# An antibody Fv against a helical face of UPF0122 protein GX114_05950

A helical surface that mixes acidic, basic and nonpolar side chains poses an awkward chemical problem: a binder must cover the greasy parts without stranding the charges between them. Here that surface belonged to UPF0122 protein GX114_05950 from Bacillota, possibly represented by just one domain. All structures and outcomes below are computed predictions, and none was checked by experiment.

Target sequence: MDVKFVEMALLYDFYGSVLTLRQQEIIDLYYMKDYSLAEIGELLGISRQAVHDNLKRAKKQLYGMEDSLGLVKRFHRDRKEWSVVLDRIAGVIDALEAEGGKEKLMAELREIMEFITQATGG

Starting Fv: VH: QVQLKESGPGLVAPSQSLSITCTVSGFELKLYNVSWIRQPPGKGLEWLGVIYALGEPDYNSAFLSRLSISKDNSKSQVFLKMNSLQTDDTAIYYCVRLAGSILVVWGAGTTVTVSS VL: DVLMTQTPLSLPVSLGDQASISCRSSQSLLNKYGYNSLEWYLQKPGQSPQLLIYKASNRASGVPDRFSGSGSGTDFTLKINRVEAEDLGLYYCFQSVYIPWTFGGGTKLEIK

Predicted complex (target, then binder):
Amino acid sequence: MDVKFVEMALLYDFYGSVLTLRQQEIIDLYYMKDYSLAEIGELLGISRQAVHDNLKRAKKQLYGMEDSLGLVKRFHRDRKEWSVVLDRIAGVIDALEAEGGKEKLMAELREIMEFITQATGG
Amino acid sequence: QVQLKESGPGLVAPSQSLSITCTVSGFELKLYNVSWIRQPPGKGLEWLGVIYALGEPDYNSAFLSRLSISKDNSKSQVFLKMNSLQTDDTAIYYCVRLAGSILVVWGAGTTVTVSS
Amino acid sequence: DVLMTQTPLSLPVSLGDQASISCRSSQSLLNKYGYNSLEWYLQKPGQSPQLLIYKASNRASGVPDRFSGSGSGTDFTLKINRVEAEDLGLYYCFQSVYIPWTFGGGTKLEIK
């Protein structure tokens, strides 16, 4: 359940602009603001069923975009690849620490790791 | 010194859920990949999945519908959750720190018995 | 799934003998980085597994030179030149080229 909310947030981040303004509002309220369907209906002056139907259509469009473009899939793949790089650099730092006397090199490597982490959104 | 310690429930009834916590020390969890592996009594090793440093998981497809791996970097903890347990899920469960995909530092393991 | 076939399943030896364990994979383990992602692990009685060989042929830190790994592609071998009592236990090969990562079925090295 939590995994599905995270995945929807990524779909919305990548493709949300293809939705109507009403659909964007409903997705944001439900997934980002954690409103219930009933609360959204009250806020927007529509029935709970109309909110549900709008969510269903918005989701279908977002998944359709992902089927065609694969940006969420690429995002996940890239983060896995960068995790391997981070792990390898961390291993080098561990080895330098075991030798001792390499504080400047370790600091430079830690700065590179921080850059990678920031560049990948982690 | 790098250490991993699994903590689980010991005994679980069939159809219930398993939760195991791997508490790590001696390294920053945000920088390393961690894998879960199990070993049923008298049997071989079985890879369950991995959580990558940046938080992405991969799972063994045999468990994909009922397995979840997550972590909390600030608590230095990795979590395993498995739903719908059966008696053949009885095993020792290990968490392992990786170097890339190489299984380098193993926890001592925690025994989980699934029995009514 | 990549099937990892270890032979033999049980390997009785006398101390001082040479031992040889085979691991065959159903697909090539040569990865996109140009090396074989194949490891060997030893599980001594009552202990967690420990890394012996990584990338088919490299000894892990602290592993005696009587252990050697060889092979490529689909056929891999672990050799123990002069078996000692501390070498007894279960040996596993492991591949991490394809998800799911898979172990061989294990080989029990034991005294005759």
């Amino acid at each position: 359940m939590d995994v599905k909310f995270v995945e929807m947030a990524l779909l919305y981040d990548f493709y949300g602009s293809v939705l109507t303004l009403r659909q964007q509002e409903i997705i944001d309220l439900y997934y980002m603001k954690d409103y219930s369907l009933a609360e959204i209906g009250e806020l927007l002056g529509i029935s709970r069923q109309a909110v549900h139907d709008n969510l269903k259509r918005a989701k279908k469009q977002l998944y359709g975009m992902e089927d065609s473009l694969g940006l969420v899939k690429r995002f996940h793949r890239d983060r896995k690849e960068w995790s391997v790089v981070l792990d390898r650099i961390a291993g080098v730092i561990d080895a330098l620490e075991a030798e001792g006397g390499k504080e400047k090199l370790m600091a430079e490597l830690r700065e590179i790791m921080e850059f990678i982490t920031q560049a990948t959104g982690g | 010194q790098v250490q991993l310690k699994e903590s689980g429930p010991g005994l679980v009834a069939p159809s219930q859920s398993l939760s195991i916590t791997c508490t790590v020390s001696g390294f920053e969890l945000k920088l390393y990949n961690v894998s879960w592996i199990r070993q049923p009594p008298g049997k071989g090793l079985e890879w369950l999945g991995v959580i990558y440093a940046l938080g992405e998981p991969d799972y063994n497809s045999a468990f994909l519908s009922r397995l979840s791996i997550s972590k909390d970097n600030s608590k230095s903890q990795v979590f395993l959750k498995m739903n719908s347990l059966q008696t053949d899920d009885t095993a020792i469960y290990y968490c392992v720190r990786l170097a890339g995909s190489i299984l380098v530092v193993w926890g001592a393991g925690t025994t989980v018995t699934v029995s009514s | 799934d990549v099937l990892m076939t270890q032979t033999p399943l049980s390997l009785p030896v006398s101390l001082g003998d040479q031992a040889s364990i085979s691991c065959r994979s159903s697909q090539s383990l040569l990865n996109k980085y140009g090396y074989n992602s194949l490891e060997w692990y030893l599980q001594k009685p009552g202990q967690s597994p420990q890394l012996l060989i990584y990338k088919a042929s490299n000894r892990a830190s602290g592993v005696p030179d009587r252990f050697s790994g060889s092979g490529s592609g689909t056929d891999f071998t672990l050799k123990i030149n002069r078996v000692e009592a501390e070498d007894l236990g279960l040996y596993y090969c492991f591949q991490s080229v394809y998800i799911p990562w898979t172990f061989g079925g294990g080989t029990k090295l034991e005294i005759k």

H: and L: mark the binder's heavy and light chains, each numbered sequentially, and unprefixed residues belong to the target. Each candidate was made from, and compared with, the template, meaning the best design so far.

## 1. L:Val97

For predicted binding, swapping L:valine 97 to leucine was inconsequential. Neither side chain made steady target contact from this CDR-L3 position, so the extra carbon apparently had nothing to cover. The salt bridge from L:Lys32 to Glu81 disappeared at no evident cost. The starting design remained the template.

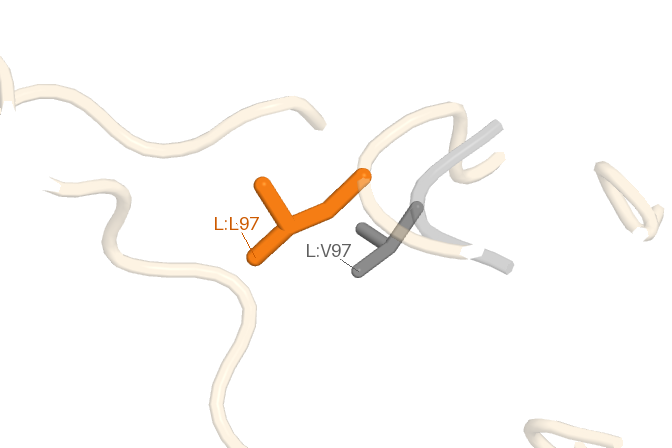
The L:valine 97 to leucine swap, old side chain gray and new orange, with no target residue (blue in other close-ups) near enough to draw. These views use one predicted model apiece and draw its polar contacts as dashes; the text follows the consensus of the predictions, so the two can differ.

## 2. H:Leu54

H:leucine 54 to aspartate, in CDR-H2, sharply weakened predicted binding. Leucine had rested against Arg79 and Leu86 while its backbone hydrogen-bonded to Arg79 and Ser83. The candidate could not be placed reliably on the target and was dropped. Despite the nearby arginine, a carboxylate was probably a poor substitute for that nonpolar packing.

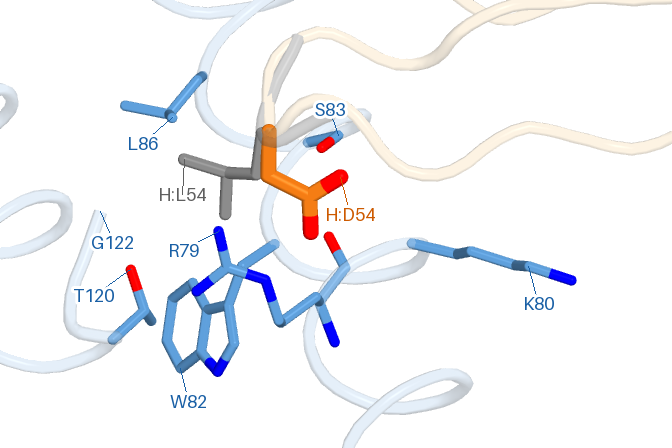
H:leucine 54 to aspartate, laid onto the earlier pose near Arg79, Ser83 and Leu86.

## 3. H:Glu56

After H:glutamate 56 to asparagine, modelled binding was greatly reduced. This CDR-H2 glutamate had formed a salt bridge with Arg79, hydrogen-bonded to His76 and lain against both of them and Lys80. No dependable binding geometry emerged with asparagine, which is shorter and neutral, so the basic patch likely needed the charge, the reach or both. The template stayed.

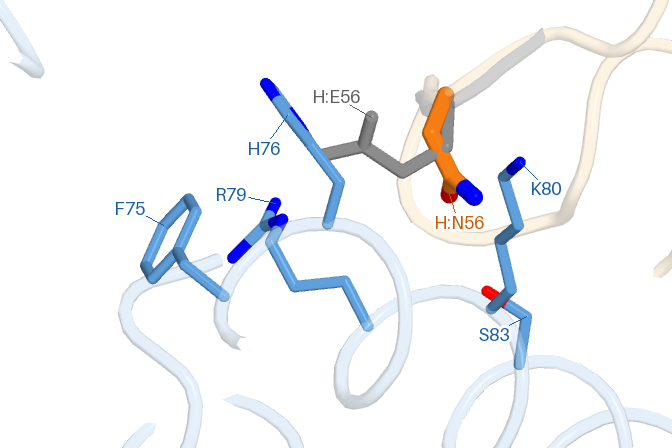
H:glutamate 56 to asparagine, overlaid on the earlier pose beside His76, Arg79 and Lys80.

## 4. H:Leu31

Changing H:leucine 31 to phenylalanine made predicted binding stronger. The CDR-H1 leucine had touched Ala90 and Met113. Phenylalanine kept Met113 and the main-chain hydrogen bond with Asp87, but gave up Ala90. Elsewhere, H:Glu28 gained a salt bridge with Arg110, and H:Asn33 settled against Asp87. A flat ring often sits well on methionine and may have helped seat the loop. This candidate became the template.

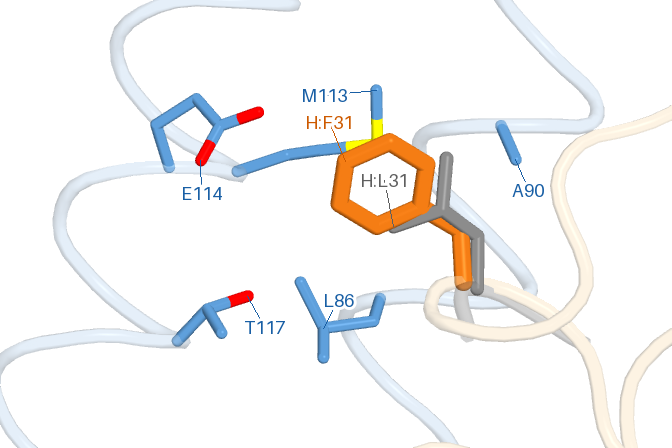
H:leucine 31 to phenylalanine, with Leu86, Ala90 and Met113.

## 5. H:Phe31

My read on H:phenylalanine 31 to methionine was a loss in predicted affinity. Methionine still reached Met113, but the backbone hydrogen bonds from positions H:31 and H:33 to Asp87 went, as did the bridge between H:Glu28 and Arg110. With both leucine and methionine behind phenylalanine, ring shape seemed to matter beyond simple hydrophobicity. Phenylalanine was retained.

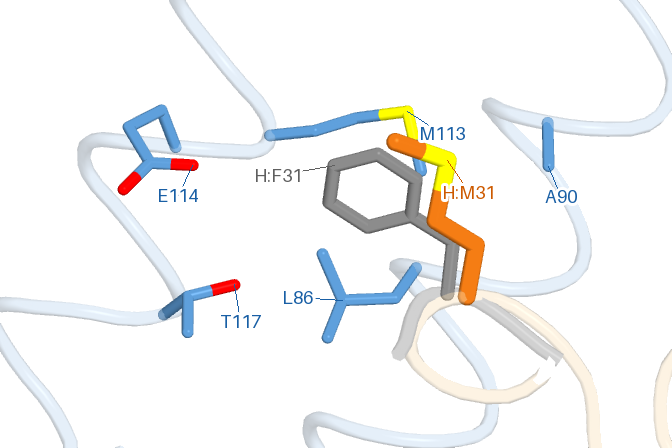
H:phenylalanine 31 to methionine, near Ala90, Met113 and Thr117.

## 6. H:Asn33

For computed binding, H:asparagine 33 to leucine was beneficial. The CDR-H1 asparagine had lain against Asp87 and hydrogen-bonded to it through its backbone; leucine kept only the packing. Around it, H:Phe31 reached Thr117, H:Ala99 met Ala90, and H:Gly100 gained a main-chain hydrogen bond with Asp87.

The bridge from H:Glu28 to Arg110, the bond from H:Tyr32 to Asp94 and the packing of H:Ala53 on Ser83 were all lost. A nonpolar side chain of similar size may have fitted the helix well enough to outweigh them. Leucine joined the template.

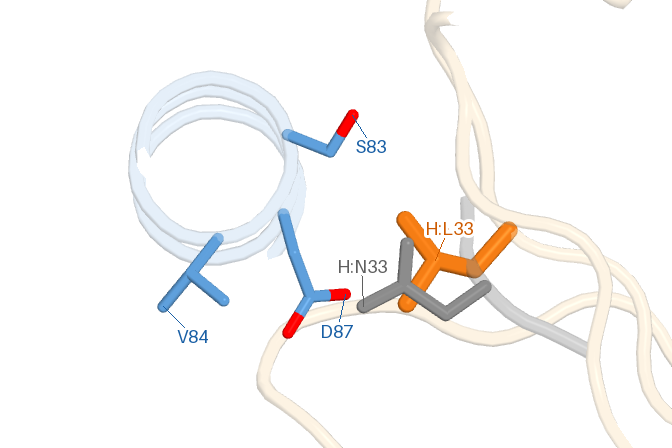
H:asparagine 33 to leucine, facing Ser83, Val84 and Asp87.

## 7. H:Phe31, H:Ala53 and H:Leu98

Three swaps together, H:phenylalanine 31 to tryptophan, H:alanine 53 to serine and H:leucine 98 to glycine, strengthened predicted binding. The pose shifted. Where phenylalanine had covered Met113, Glu114 and Thr117, tryptophan covered Leu86, Ala90 and Met113, a more uniformly nonpolar patch, and bonded backbone to backbone with Asp87. In CDR-H2, alanine had only grazed Ser83 and Leu86, whereas serine packed against Ser83 and hydrogen-bonded to it. Position H:98 in CDR-H3 merely brushed Asp87 either way.

H:Tyr32 gained hydrogen bonds to Asp94 and the Ala90 backbone, and H:Leu33 reached Val84. H:Lys30 lost a salt bridge with Glu114, and H:Leu54 left Trp82 and Thr117. This candidate alone could not apportion the credit, and all three swaps entered the template.

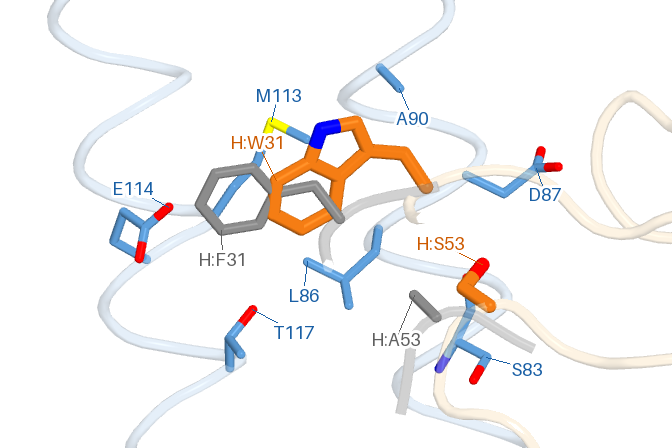
H:phenylalanine 31 to tryptophan and H:alanine 53 to serine, with Ser83, Leu86, Asp87, Ala90 and Met113.

## 8. L:Tyr33

Modelled binding after L:tyrosine 33 to leucine was essentially unchanged. The CDR-L1 tyrosine had only skimmed Glu81, and leucine made no lasting contact, so there was probably little to lose. The template kept tyrosine.

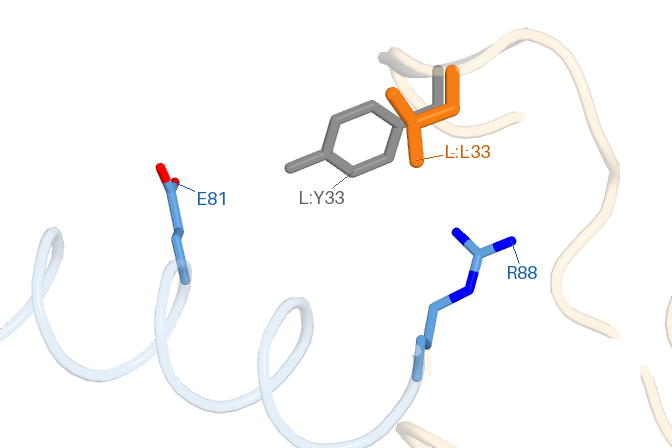
L:tyrosine 33 to leucine, near Glu81 and Arg88.

## 9. H:Leu33

H:leucine 33 to methionine made computed binding weaker. Leucine had packed against Ser83, Val84 and Asp87; methionine retained only the backbone hydrogen bond to Asp87. H:Tyr52 also left Val84, and H:Ser53 lost its packing on Ser83 as their hydrogen bonding rearranged, although H:Leu54 gained Trp82. The flexible, unbranched chain apparently filled this space less well, and leucine stayed.

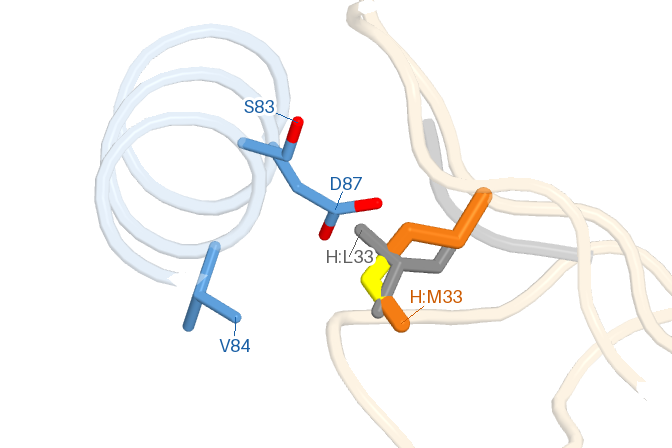
H:leucine 33 to methionine, beside Ser83, Val84 and Asp87.

## 10. H:Leu33

I read H:leucine 33 to serine as a large loss in predicted affinity. Serine hardly reached Asp87, giving up leucine's packing and backbone hydrogen bond. H:Trp31 traded Ala90 for Glu114, and H:Tyr52 lost Val84. A salt bridge gained between H:Arg97 and Asp94 did not compensate. The small polar side chain probably left a gap against the helix, and the swap was discarded.

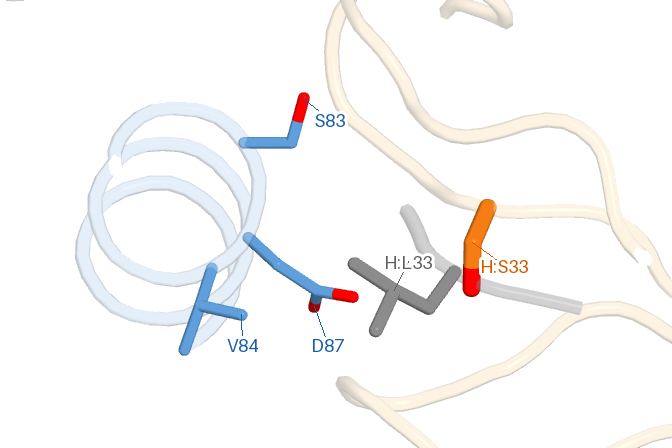
H:leucine 33 to serine, with Ser83, Val84 and Asp87.

## 11. H:Pro57

For expected binding, H:proline 57 to glutamate made no real difference. Both residues had only glancing contact with Lys80 from CDR-H2, and the added charge formed no salt bridge. H:Tyr52 slipped off Val84 without evident penalty. Merely placing an acid near the basic patch seemed insufficient, and the template kept proline.

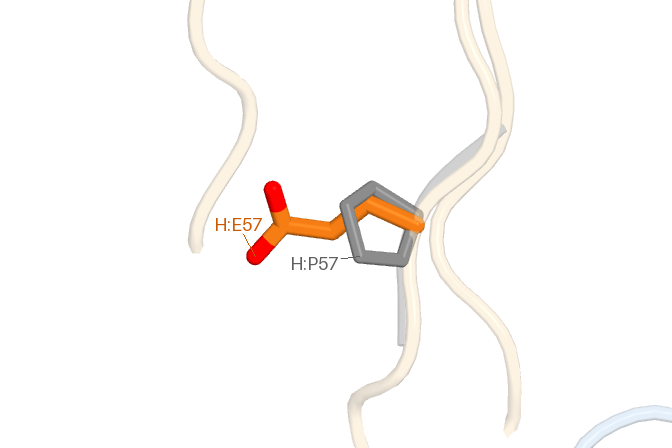
H:proline 57 to glutamate, with no target residue within drawing range.

## 12. H:Ser53

H:serine 53 to arginine, in CDR-H2, severely weakened predicted binding. Serine had sat tightly against Ser83, bonding through its backbone and its hydroxyl. Arginine yielded no trustworthy pose, so its contacts could not be assessed. A site that had accommodated alanine and serine probably lacked room for a long, charged side chain. Serine stayed.

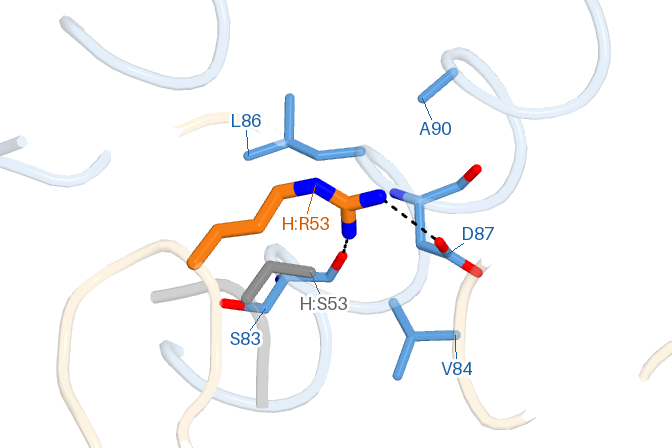
H:serine 53 to arginine, superimposed on the earlier pose near Ser83, Leu86 and Asp87.

## 13. H:Leu54

Following H:leucine 54 to tyrosine, modelled binding was reduced. Tyrosine lay against Arg79 and Ser83 but lost leucine's backbone hydrogen bonds to both, along with the Leu86 contact. H:Ser53 no longer packed on Ser83, and H:Tyr52 left Val84. Taken with the aspartate result, this suggested a need for a nonpolar side chain of moderate size. The template was unchanged.

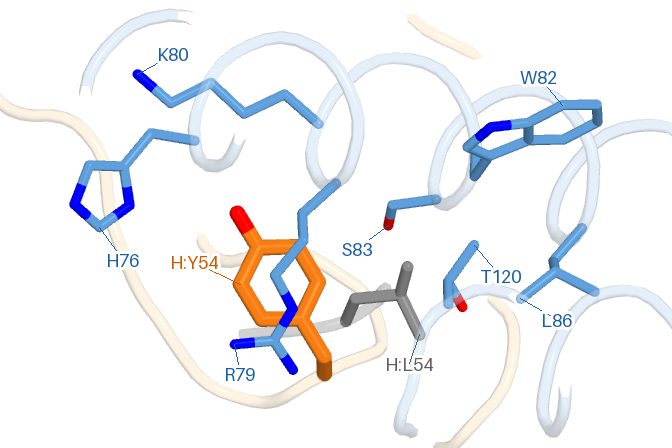
H:leucine 54 to tyrosine, among Arg79, Trp82, Ser83 and Leu86.

## 14. H:Gly98

Reverting H:glycine 98 to leucine made predicted binding weaker. Neither residue did more than brush Asp87, so direct contacts did not explain the result. H:Leu33 lost its backbone hydrogen bond to Asp87, while H:Lys30 and H:Trp31 picked up Glu114. This single reversion supported a contribution from glycine in candidate 7, perhaps through leaving the loops room to settle. Glycine was kept.

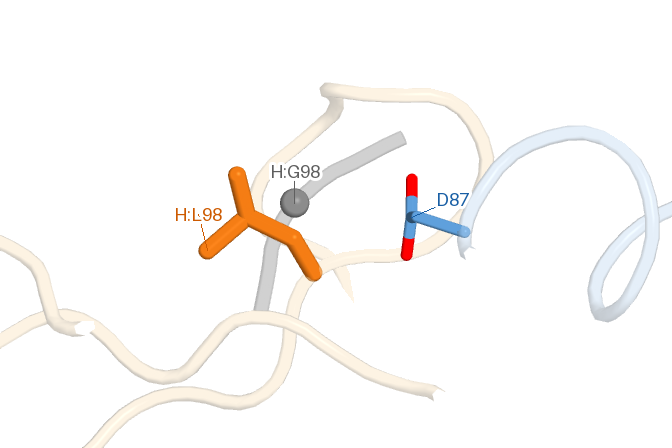
H:glycine 98 to leucine, near Asp87.

## 15. H:Leu33, H:Glu56 and H:Gly100

My read on combining H:leucine 33 to valine, H:glutamate 56 to aspartate and H:glycine 100 to serine was a drop in computed affinity. Valine held Asp87 but no longer reached Ser83 or Val84. Aspartate preserved the Arg79 salt bridge and His76 hydrogen bond, though it stopped packing on His76. In CDR-H3, serine lost glycine's backbone hydrogen bond to Asp87. H:Trp31 also moved from Ala90 to Glu114. No one swap could be blamed, and none was adopted.

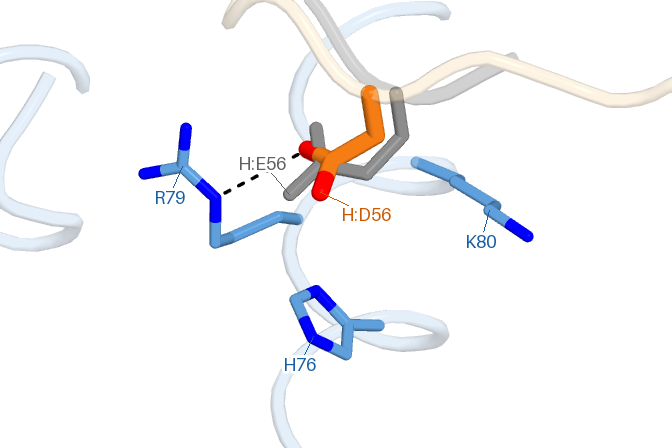
H:glutamate 56 to aspartate, with His76, Arg79 and Lys80.

## The resulting design

Candidate 7 was the best overall, with a confidently modelled interface and much stronger predicted binding than the start. It carried H:Trp31, H:Leu33, H:Ser53 and H:Gly98.

Final Fv: VH: QVQLKESGPGLVAPSQSLSITCTVSGFELKWYLVSWIRQPPGKGLEWLGVIYSLGEPDYNSAFLSRLSISKDNSKSQVFLKMNSLQTDDTAIYYCVRGAGSILVVWGAGTTVTVSS VL: DVLMTQTPLSLPVSLGDQASISCRSSQSLLNKYGYNSLEWYLQKPGQSPQLLIYKASNRASGVPDRFSGSGSGTDFTLKINRVEAEDLGLYYCFQSVYIPWTFGGGTKLEIK

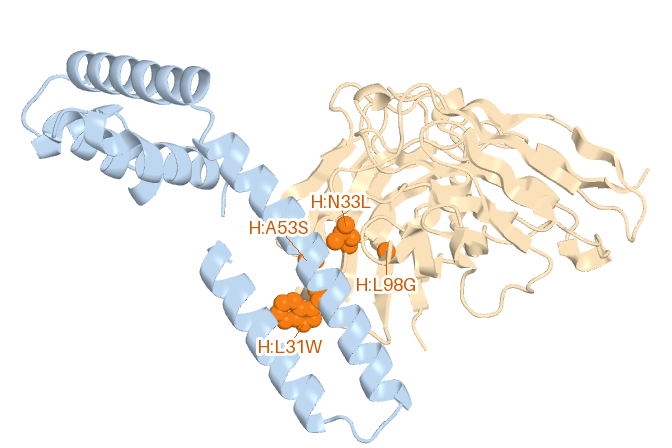
The final complex, target pale blue and binder pale orange, with side chains that differ from the start as orange spheres.

## What the predictions favored

CDR-H1 and CDR-H2 carried most of the modelled interface. The predictions favored an aromatic ring at H:31 over Met113, with tryptophan also covering Leu86 and Ala90, although it was never tested alone. They favored leucine at H:33 against Ser83, Val84 and Asp87, a small residue at H:53 beside Ser83, leucine at H:54 against Arg79 and Leu86, and glycine at H:98. The basic patch of His76, Arg79 and Lys80 appeared to want an acid at H:56, with glutamate the best-supported choice.

H:Tyr32, H:Tyr52, H:Asp58 and L:Lys32 supplied further contacts but were never varied, and H:Gly100, which bonded to Asp87, was changed only in combination. The two light-chain swaps and the swap at H:57 made little difference.

The predictions argued most strongly against serine at H:33, arginine at H:53, aspartate at H:54 and asparagine at H:56. They also disfavored methionine at H:31 or H:33, tyrosine at H:54 and leucine at H:98.